# Editing a nanobody against a Hint domain-containing protein from Shimia

How does a binder grip a surface that mixes positive charge with greasy side chains? This site on a Hint domain-containing protein from Shimia is made mostly of loops, with arginines and lysines among leucines and prolines. Covering nonpolar groups is generally favorable, but any charge or backbone amide that loses its water needs a new partner.

All structures and binding outcomes here come from computation, not from laboratory measurement.

Target sequence: MSLATNEQLPLDEFPDADCAEGNEFTGVWTIPGFLGKTKVMTSFGNLPIEALRLRDPVKTRSGHFRKVAWVDQLSLDRDFTFDVPDALPVQIGRGTLGPNFPLTDVCMSPEQIILPTKHGGKPVLARDLVGRPRIIRPFPRTFTYYLFHCGQPEDVLVDGMWCQTSP

Starting nanobody: QVQLVESGGGLVQAGGSLRLSCAASRSISDFSIMGWYRQAPGKQRELVADIASDGDTKYADSVKGRFTIARDNAKNTAYLQMNSLKPEDTAVYYCNAQIGDDDFEELWGQGTQVTVSS

Predicted structure:
Amino acid sequence: MSLATNEQLPLDEFPDADCAEGNEFTGVWTIPGFLGKTKVMTSFGNLPIEALRLRDPVKTRSGHFRKVAWVDQLSLDRDFTFDVPDALPVQIGRGTLGPNFPLTDVCMSPEQIILPTKHGGKPVLARDLVGRPRIIRPFPRTFTYYLFHCGQPEDVLVDGMWCQTSP
Amino acid sequence: QVQLVESGGGLVQAGGSLRLSCAASRSISDFSIMGWYRQAPGKQRELVADIASDGDTKYADSVKGRFTIARDNAKNTAYLQMNSLKPEDTAVYYCNAQIGDDDFEELWGQGTQVTVSS
Repeated sequence: MSLATNEQLPLDEFPDADCAEGNEFTGVWTIPGFLGKTKVMTSFGNLPIEALRLRDPVKTRSGHFRKVAWVDQLSLDRDFTFDVPDALPVQIGRGTLGPNFPLTDVCMSPEQIILPTKHGGKPVLARDLVGRPRIIRPFPRTFTYYLFHCGQPEDVLVDGMWCQTSP
Repeated sequence: QVQLVESGGGLVQAGGSLRLSCAASRSISDFSIMGWYRQAPGKQRELVADIASDGDTKYADSVKGRFTIARDNAKNTAYLQMNSLKPEDTAVYYCNAQIGDDDFEELWGQGTQVTVSS
């Protein structure tokens, strides 16, 4: 029901969804997201992203809490990732980007944008960090990316990392 | 401009020991990860060991139990103690450091040769 999400491809560019969606998709993966146990800072403290719900107040980089306006999830399996290996997650080991940065091992989409702690620093894609110490590409049999935004572009605090979200 | 300076490489007989050092060219208070990679002729560069600022360590399976990484944060220096060396440990060893959460900077040393003769 929630398939029309963070689309990088217009709906009319996808193969027929009933027909063999994973087998005929050979496009470039462009969807950000996090695996479900990833913690997002809210006014209630850190919550796993899989438990995040509409209207939850997430901490943003401006210091304001913003309410979640939209959530979605995409579950992928080996059939899909054989055809689209770029969809496989990036695992960022704790502390690899700085002290407590991230706080724990975090798995995310290679298309997820991470921001430096200082304002004005250059954003990086998770995939561009692969090959650094403790940053690898695991090959799980199945996994789910969780996505959300607050109705406008916001930078949210994910396990100690500022991560970009946008509608 | 910060540089990494490696020392301690050389030629050693199998079963011997070497200790590698990697120091920053100036004081840096917050390297997040310091570590060692190695590259043998015709092979890809591989992680040997790394150590985080809180002392957490990781090792390649091929060196566990034989190599020990340590870190002196006050001197921004990492040490790799290599014991029970084998001919397959022969490689150029490169120091690597990740500088903090600003700009995601990464530093590499120029490499030091370790040669283990049978």

Residues are numbered sequentially along each chain, not by an antibody convention. At the start, the binder's CDR1 loop lies near target Thr96, CDR2 faces target Arg94 and Arg134, and CDR3 reaches a nonpolar patch around target Leu97.

## D56W/G100I

Binder Asp56 in CDR2 forms a salt bridge and a backbone hydrogen bond with target Arg134, while Gly100 in CDR3 only grazes target Leu97 and Gly98. With tryptophan and isoleucine in their places, the design ranks worse than the start.

No reliable pose emerges. Lost charge pairing or crowding by the larger side chains could be responsible, and the edits cannot be judged separately.

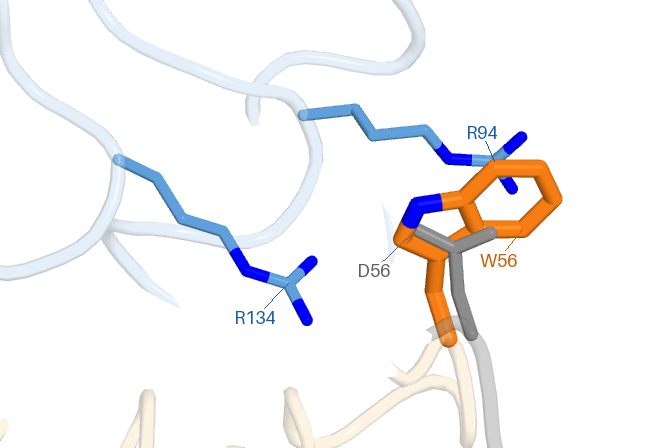
D56W with target Arg94 and Arg134; in the close-ups, the old side chain is gray, the new one orange and target residues blue. These views use one predicted model apiece and draw its polar contacts as dashes; some don't hold up in repeat predictions, and the text doesn't count them.

## A52I

Binder Ala52 in CDR2 scarcely reaches target Arg134. Enlarging it to isoleucine is predicted to improve binding, and this becomes the best design so far.

Ile52 rests against target Arg94 and Arg134, although binder Ile33 loses contact with target Thr96. Arginine has a hydrocarbon stem below its charged tip, which probably offers isoleucine a useful surface.

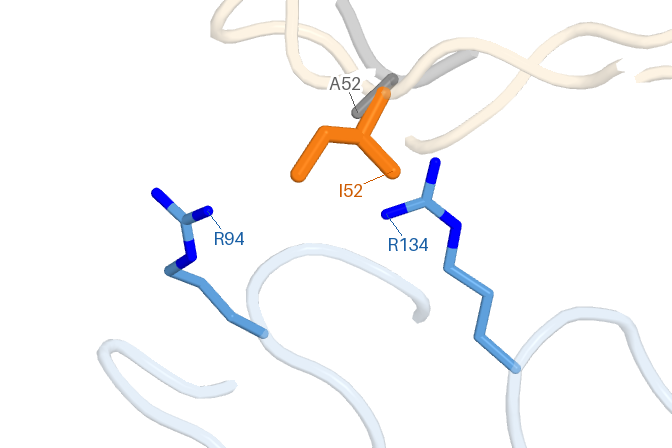
A52I with target Arg94 and Arg134.

## K58R/Q98L

Binder Lys58 in CDR2 brushes target Arg134, and Gln98 in CDR3 hydrogen-bonds to target Arg132 and touches Pro133. The predicted effect of changing them to arginine and leucine is positive, so both edits are carried forward with A52I.

Arg58 lies against target Arg134 despite their like charges. Leu98 meets target Thr96 and Arg132, and binder Phe104 gains target Leu129. Better packing may outweigh the repulsion and the lost hydrogen bond, but neither edit can take the credit alone.

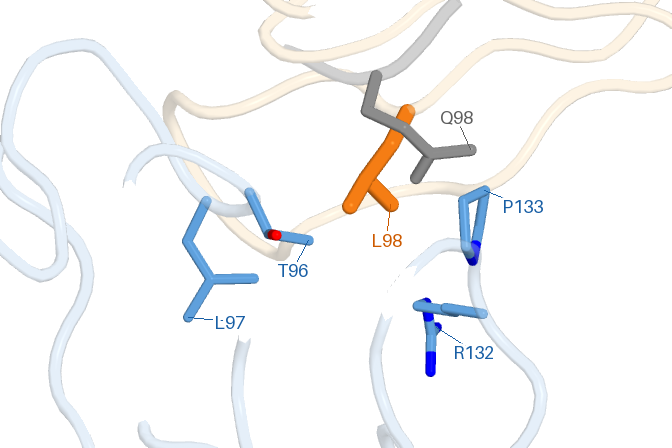
Q98L with target Thr96, Leu97, Arg132 and Pro133.

## F104V

Binder Phe104 in CDR3 nestles among target Leu97, Phe101, Pro116, Val124 and Leu129, and its backbone hydrogen-bonds to Arg132. Valine here ranks far worse than the best design so far.

Val104 touches only target Arg132. Although still hydrophobic, it is apparently too short to cover the patch that the aromatic ring spans.

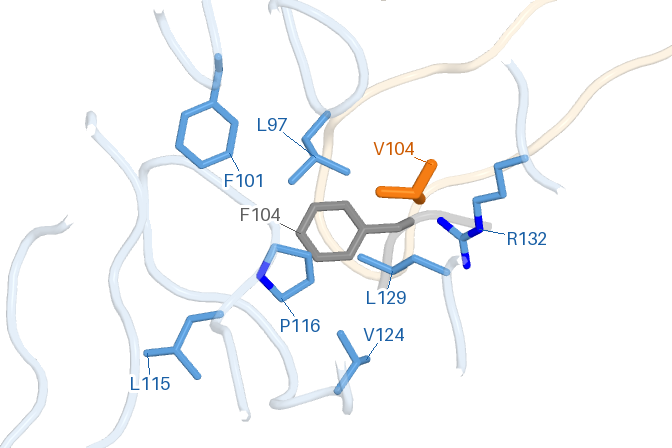
F104V with target Leu97, Phe101, Leu115, Pro116, Val124, Leu129 and Arg132.

## I52S

Binder Ile52, lying against target Arg94 and Arg134, becomes a small, polar serine. The design is inferior by the score.

Ser52 hardly reaches target Arg134. The lost packing on both arginines likely costs more than is recovered by new contacts from binder Ile33 and Leu98.

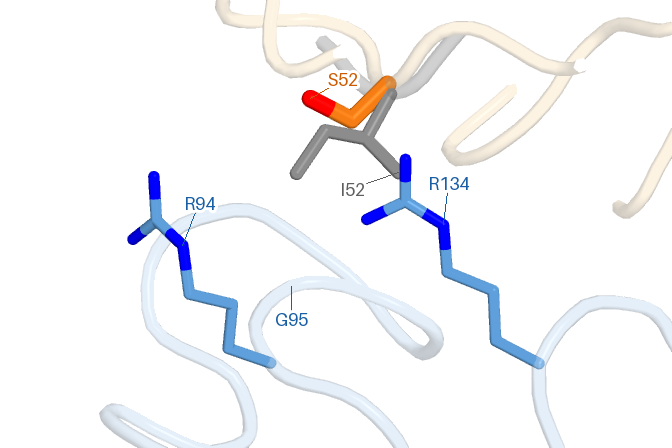
I52S with target Arg94, Gly95 and Arg134.

## D50E/D101E

Binder Asp50 in CDR2 forms a salt bridge with target Arg134, while Asp101 in CDR3 skims target Thr117 and Lys118. Lengthening both to glutamate is predicted to impair binding severely.

The binder can no longer be placed with confidence. Since charge is unchanged, side-chain geometry probably matters at one or both positions.

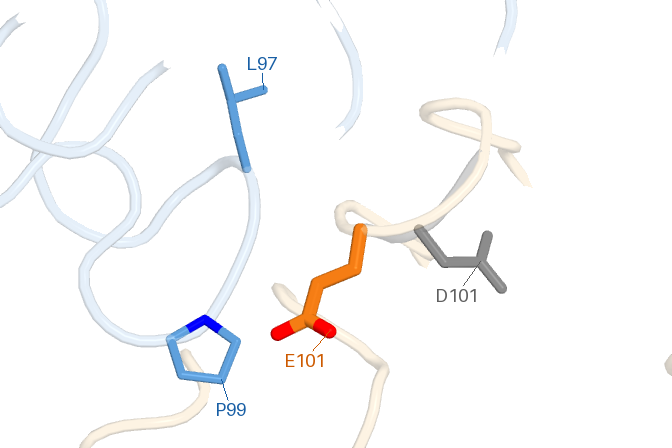
D101E with target Leu97 and Pro99.

## S32A/I33K

In CDR1, binder Ser32 hydrogen-bonds to the backbone of target Thr96 and touches Leu97, while Ile33 sits on target Pro133 and Arg134. Substituting alanine and lysine has a negative predicted effect.

The binder adopts a different pose, with Ala32 on target Pro116 and Pro123. Lys33 pairs with target Asp155, hydrogen-bonds to Gln164, touches Leu115 and approaches the like-charged Arg61. Lysine may be unwelcome beside target Arg134 in the original pose, though its effect is not isolated.

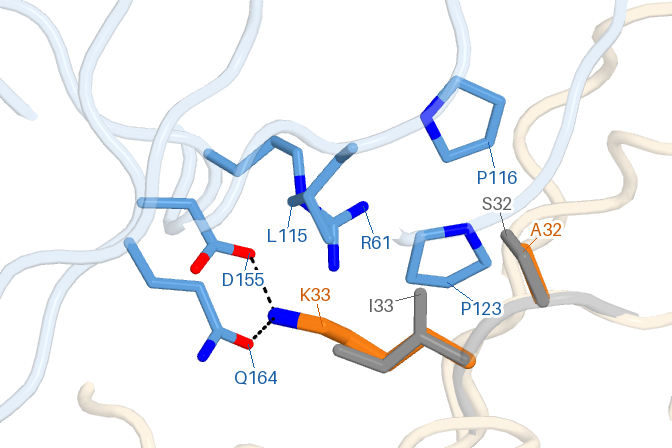
S32A/I33K with target Arg61, Leu115, Pro116, Pro123, Asp155 and Gln164, the old binder laid onto the new pose.

## D56N/F104S

Binder Asp56, now bridging target Arg94 and Arg134, becomes neutral asparagine, and Phe104 on the target's nonpolar patch becomes serine. This design is far inferior by the score.

It yields no dependable pose. Given F104V, losing the ring is a plausible cause, and removing the charge may add to the cost.

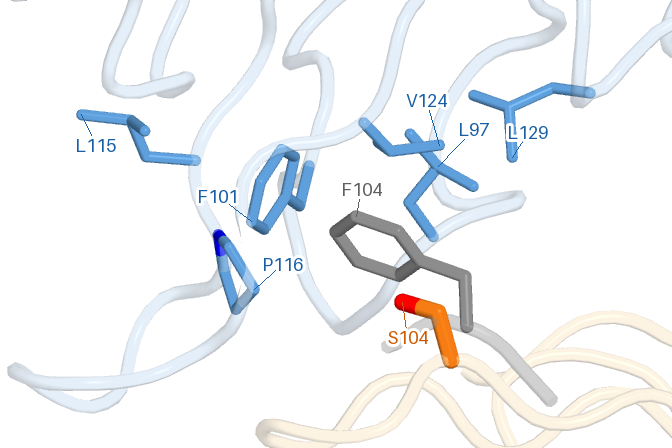
F104S with target Leu97, Phe101, Leu115, Pro116, Val124 and Leu129, the variant laid onto the earlier design's pose.

## D102S/E106P

In CDR3, binder Asp102 lightly touches target Lys118, and Glu106 leans on target Arg132. With serine and proline at these positions, the design ranks worse.

Ser102 only grazes target Pro116 and Lys118, and Pro106 keeps little contact with Arg132. Binder Asp101 gains a backbone hydrogen bond to target Lys118, but removing two acids near a basic surface, or constraining the loop with proline, may outweigh it.

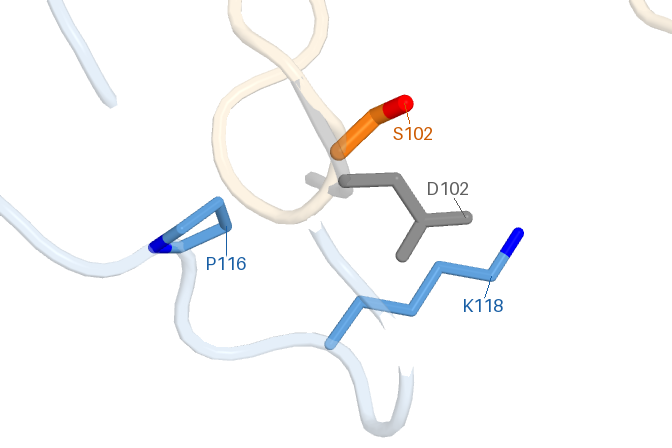
D102S with target Pro116 and Lys118.

## I52V

Valine trims one carbon from binder Ile52, which contacts target Arg94 and Arg134. The predicted effect is strongly negative.

Val52 keeps target Arg134 but touches Gly95 in place of Arg94. Like alanine and serine, it misses Arg94, suggesting that isoleucine's reach matters. The contacts do not explain why valine costs more than serine.

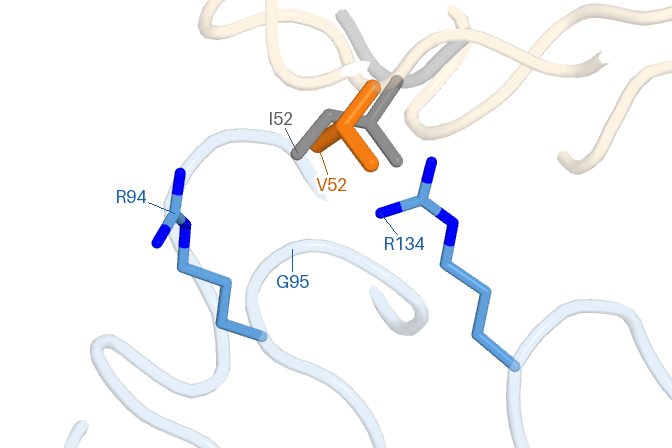
I52V with target Arg94, Gly95 and Arg134.

## S32T

Binder Ser32 hydrogen-bonds to the backbone of target Thr96 and rests on Leu97. Threonine, which keeps the hydroxyl and adds a methyl group, ranks far worse.

No trustworthy pose is available to inspect. One possibility is that a branched side chain fits poorly so near the target's backbone.

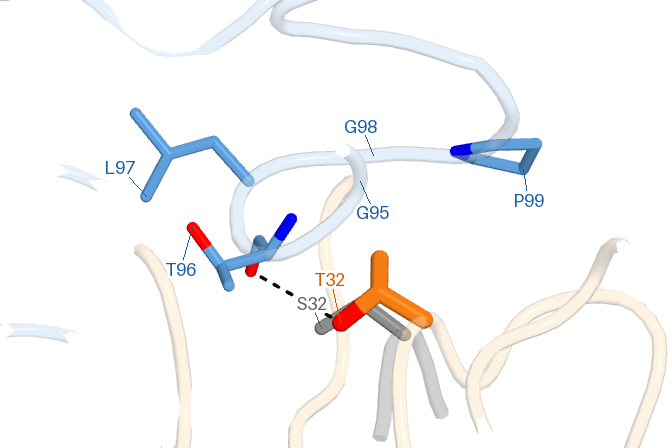
S32T with target Gly95, Thr96, Leu97, Gly98 and Pro99.

## D54S

Binder Asp54 in CDR2 makes a salt bridge with target Arg94. Changing it to serine leaves predicted binding about the same, and the edit is not kept.

Ser54 has no consistent target contact. The bridge seems dispensable, perhaps because binder Asp56 also pairs with target Arg94.

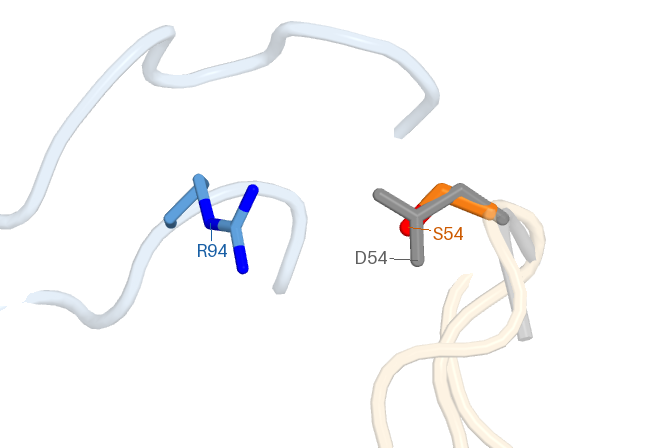
D54S with target Arg94.

## I33T

Binder Ile33 covers target Pro133 and Arg134. The smaller, more polar threonine is predicted to impair binding.

Thr33 keeps target Pro133 and adds a hydrogen bond to the Thr96 backbone, but loses Arg134. A new hydrogen bond partly just replaces one to water, so it may not repay the lost packing.

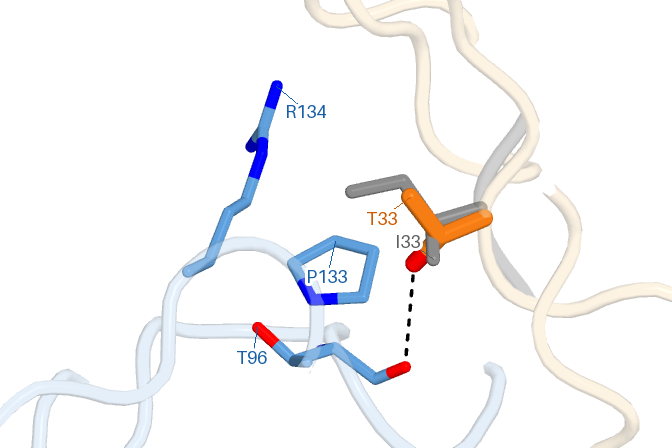
I33T with target Thr96, Pro133 and Arg134.

## D102I

Binder Asp102, in marginal contact with target Lys118, becomes isoleucine. By the score, the result is inferior to the best design so far.

Ile102 reaches target Leu97, Ile114, Leu115, Pro116 and Val124. Among other shifts, however, binder Phe104 loses target Phe101, and binder Leu98 trades target Thr96 and Arg132 for Pro133. The new side chain may compete for a patch that is already well occupied.

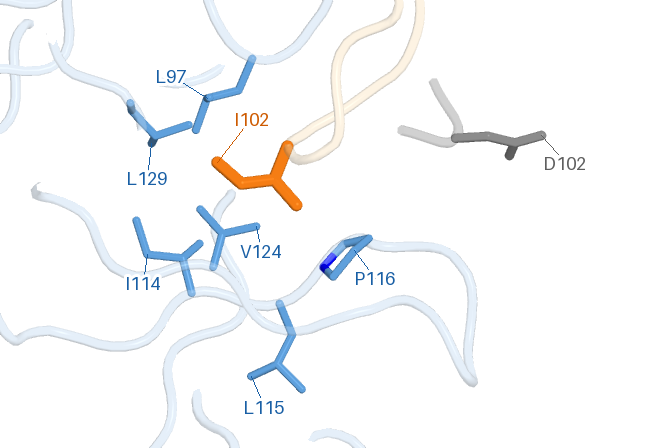
D102I with target Leu97, Ile114, Leu115, Pro116, Val124 and Leu129, the old binder laid onto the new pose.

## I52A/R58K

Binder Ile52 touches target Arg94 and Arg134, and binder Arg58 also lies along Arg134. Returning both to their starting residues has a large negative predicted effect.

Lys58 still contacts target Arg134, but Ala52 hardly does. Farther away, binder Leu98 loses target Arg132 and binder Phe104 loses target Phe101. The result fits the earlier benefit of A52I, while leaving the share of R58K uncertain.

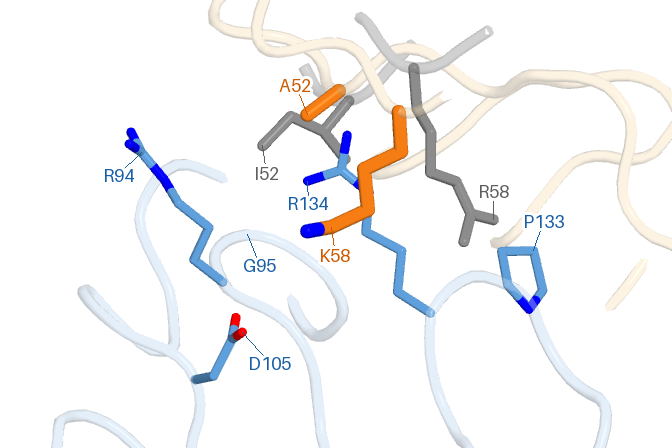
I52A/R58K with target Arg94, Gly95, Asp105, Pro133 and Arg134.

## S32T/R58K

Threonine replaces binder Ser32, beside target Thr96 and Leu97, while lysine replaces binder Arg58, beside target Arg134. Together they rank far worse.

Thr32 preserves the hydrogen bond to target Thr96 and touches Leu97 and Gly98, and Lys58 stays against Arg134. These contacts do not account for the drop, but S32T alone also fares very poorly, so lysine need not be the cause.

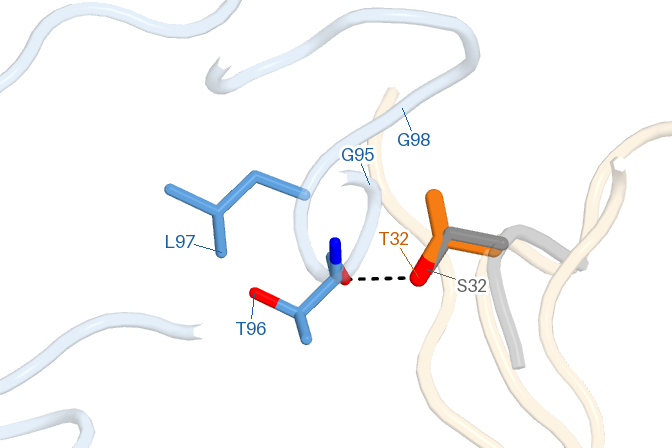
S32T with target Gly95, Thr96, Leu97 and Gly98.

## S32G

Glycine removes the side chain of binder Ser32, which hydrogen-bonds to the backbone of target Thr96 and contacts Leu97. The design is far superior by the score and becomes the best design so far.

Gly32 itself only skims target Gly95 through Gly98, but backbone-to-backbone hydrogen bonds appear between binder Ile33 and target Thr96, and between binder Gly100 and target Leu97. Ile33 also settles against Thr96, while binder Leu98 loses that residue and binder Ile52 loses target Arg134. Glycine's small size and flexibility probably let the main chains fit together, which would also accord with threonine's poor showing.

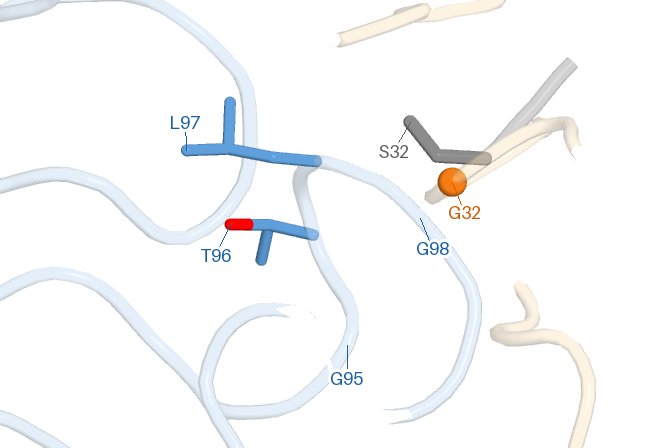
S32G with target Gly95, Thr96, Leu97 and Gly98.

## D54E

Binder Asp54, paired with target Arg94, is lengthened to glutamate. The predicted effect is roughly neutral, and aspartate stays.

Glu54 lies against target Arg94 and hydrogen-bonds to the backbone of target Asn100, while binder Asp56 loses its bridge to Arg94. Gains and losses may cancel, and as with serine, the position appears tolerant.

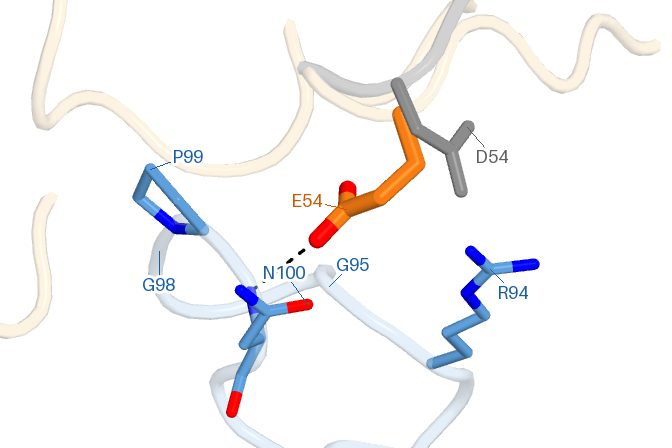
D54E with target Arg94, Gly95, Gly98, Pro99 and Asn100.

## The resulting design: S32G/A52I/K58R/Q98L

The best design overall carries these four edits. It ranks far better than the start, and its interface is modelled with confidence.

Final sequence: QVQLVESGGGLVQAGGSLRLSCAASRSISDFGIMGWYRQAPGKQRELVADIISDGDTRYADSVKGRFTIARDNAKNTAYLQMNSLKPEDTAVYYCNALIGDDDFEELWGQGTQVTVSS

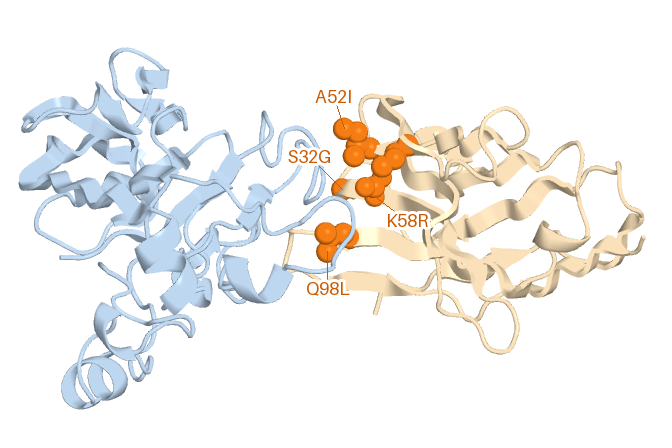
The whole final complex, with the target pale blue, the binder pale orange and side chains that differ from the start as orange spheres.

## What this target wants from a binder

The predictions favor a large hydrophobic side chain at binder position 104, where phenylalanine covers the target patch that includes Leu97, Phe101, Pro116, Val124 and Leu129. They also favor glycine at binder position 32 and isoleucine at 33, with main-chain hydrogen bonds linking binder Ile33, Gly100, Asp101 and Asp102 to the target's loops.

Around the target's arginines, the favored design combines charge pairing with packing. Binder Asp50 and Asp56 pair with target Arg134, Asp56 and Ile52 engage target Arg94, and Leu98 and Glu106 meet target Arg132. Binder Arg58 and Leu98 are supported as a pair, whereas position 54 accepts aspartate, serine or glutamate.

The predictions disfavor shrinking binder Phe104 or Ile52, placing threonine at 32 or 33, and adding isoleucine at 102. Designs that alter binder Asp50, Asp56 or Glu106 also rank worse, though always alongside a second edit. At this site, neither a conservative substitution nor a gain in contacts guarantees better predicted binding.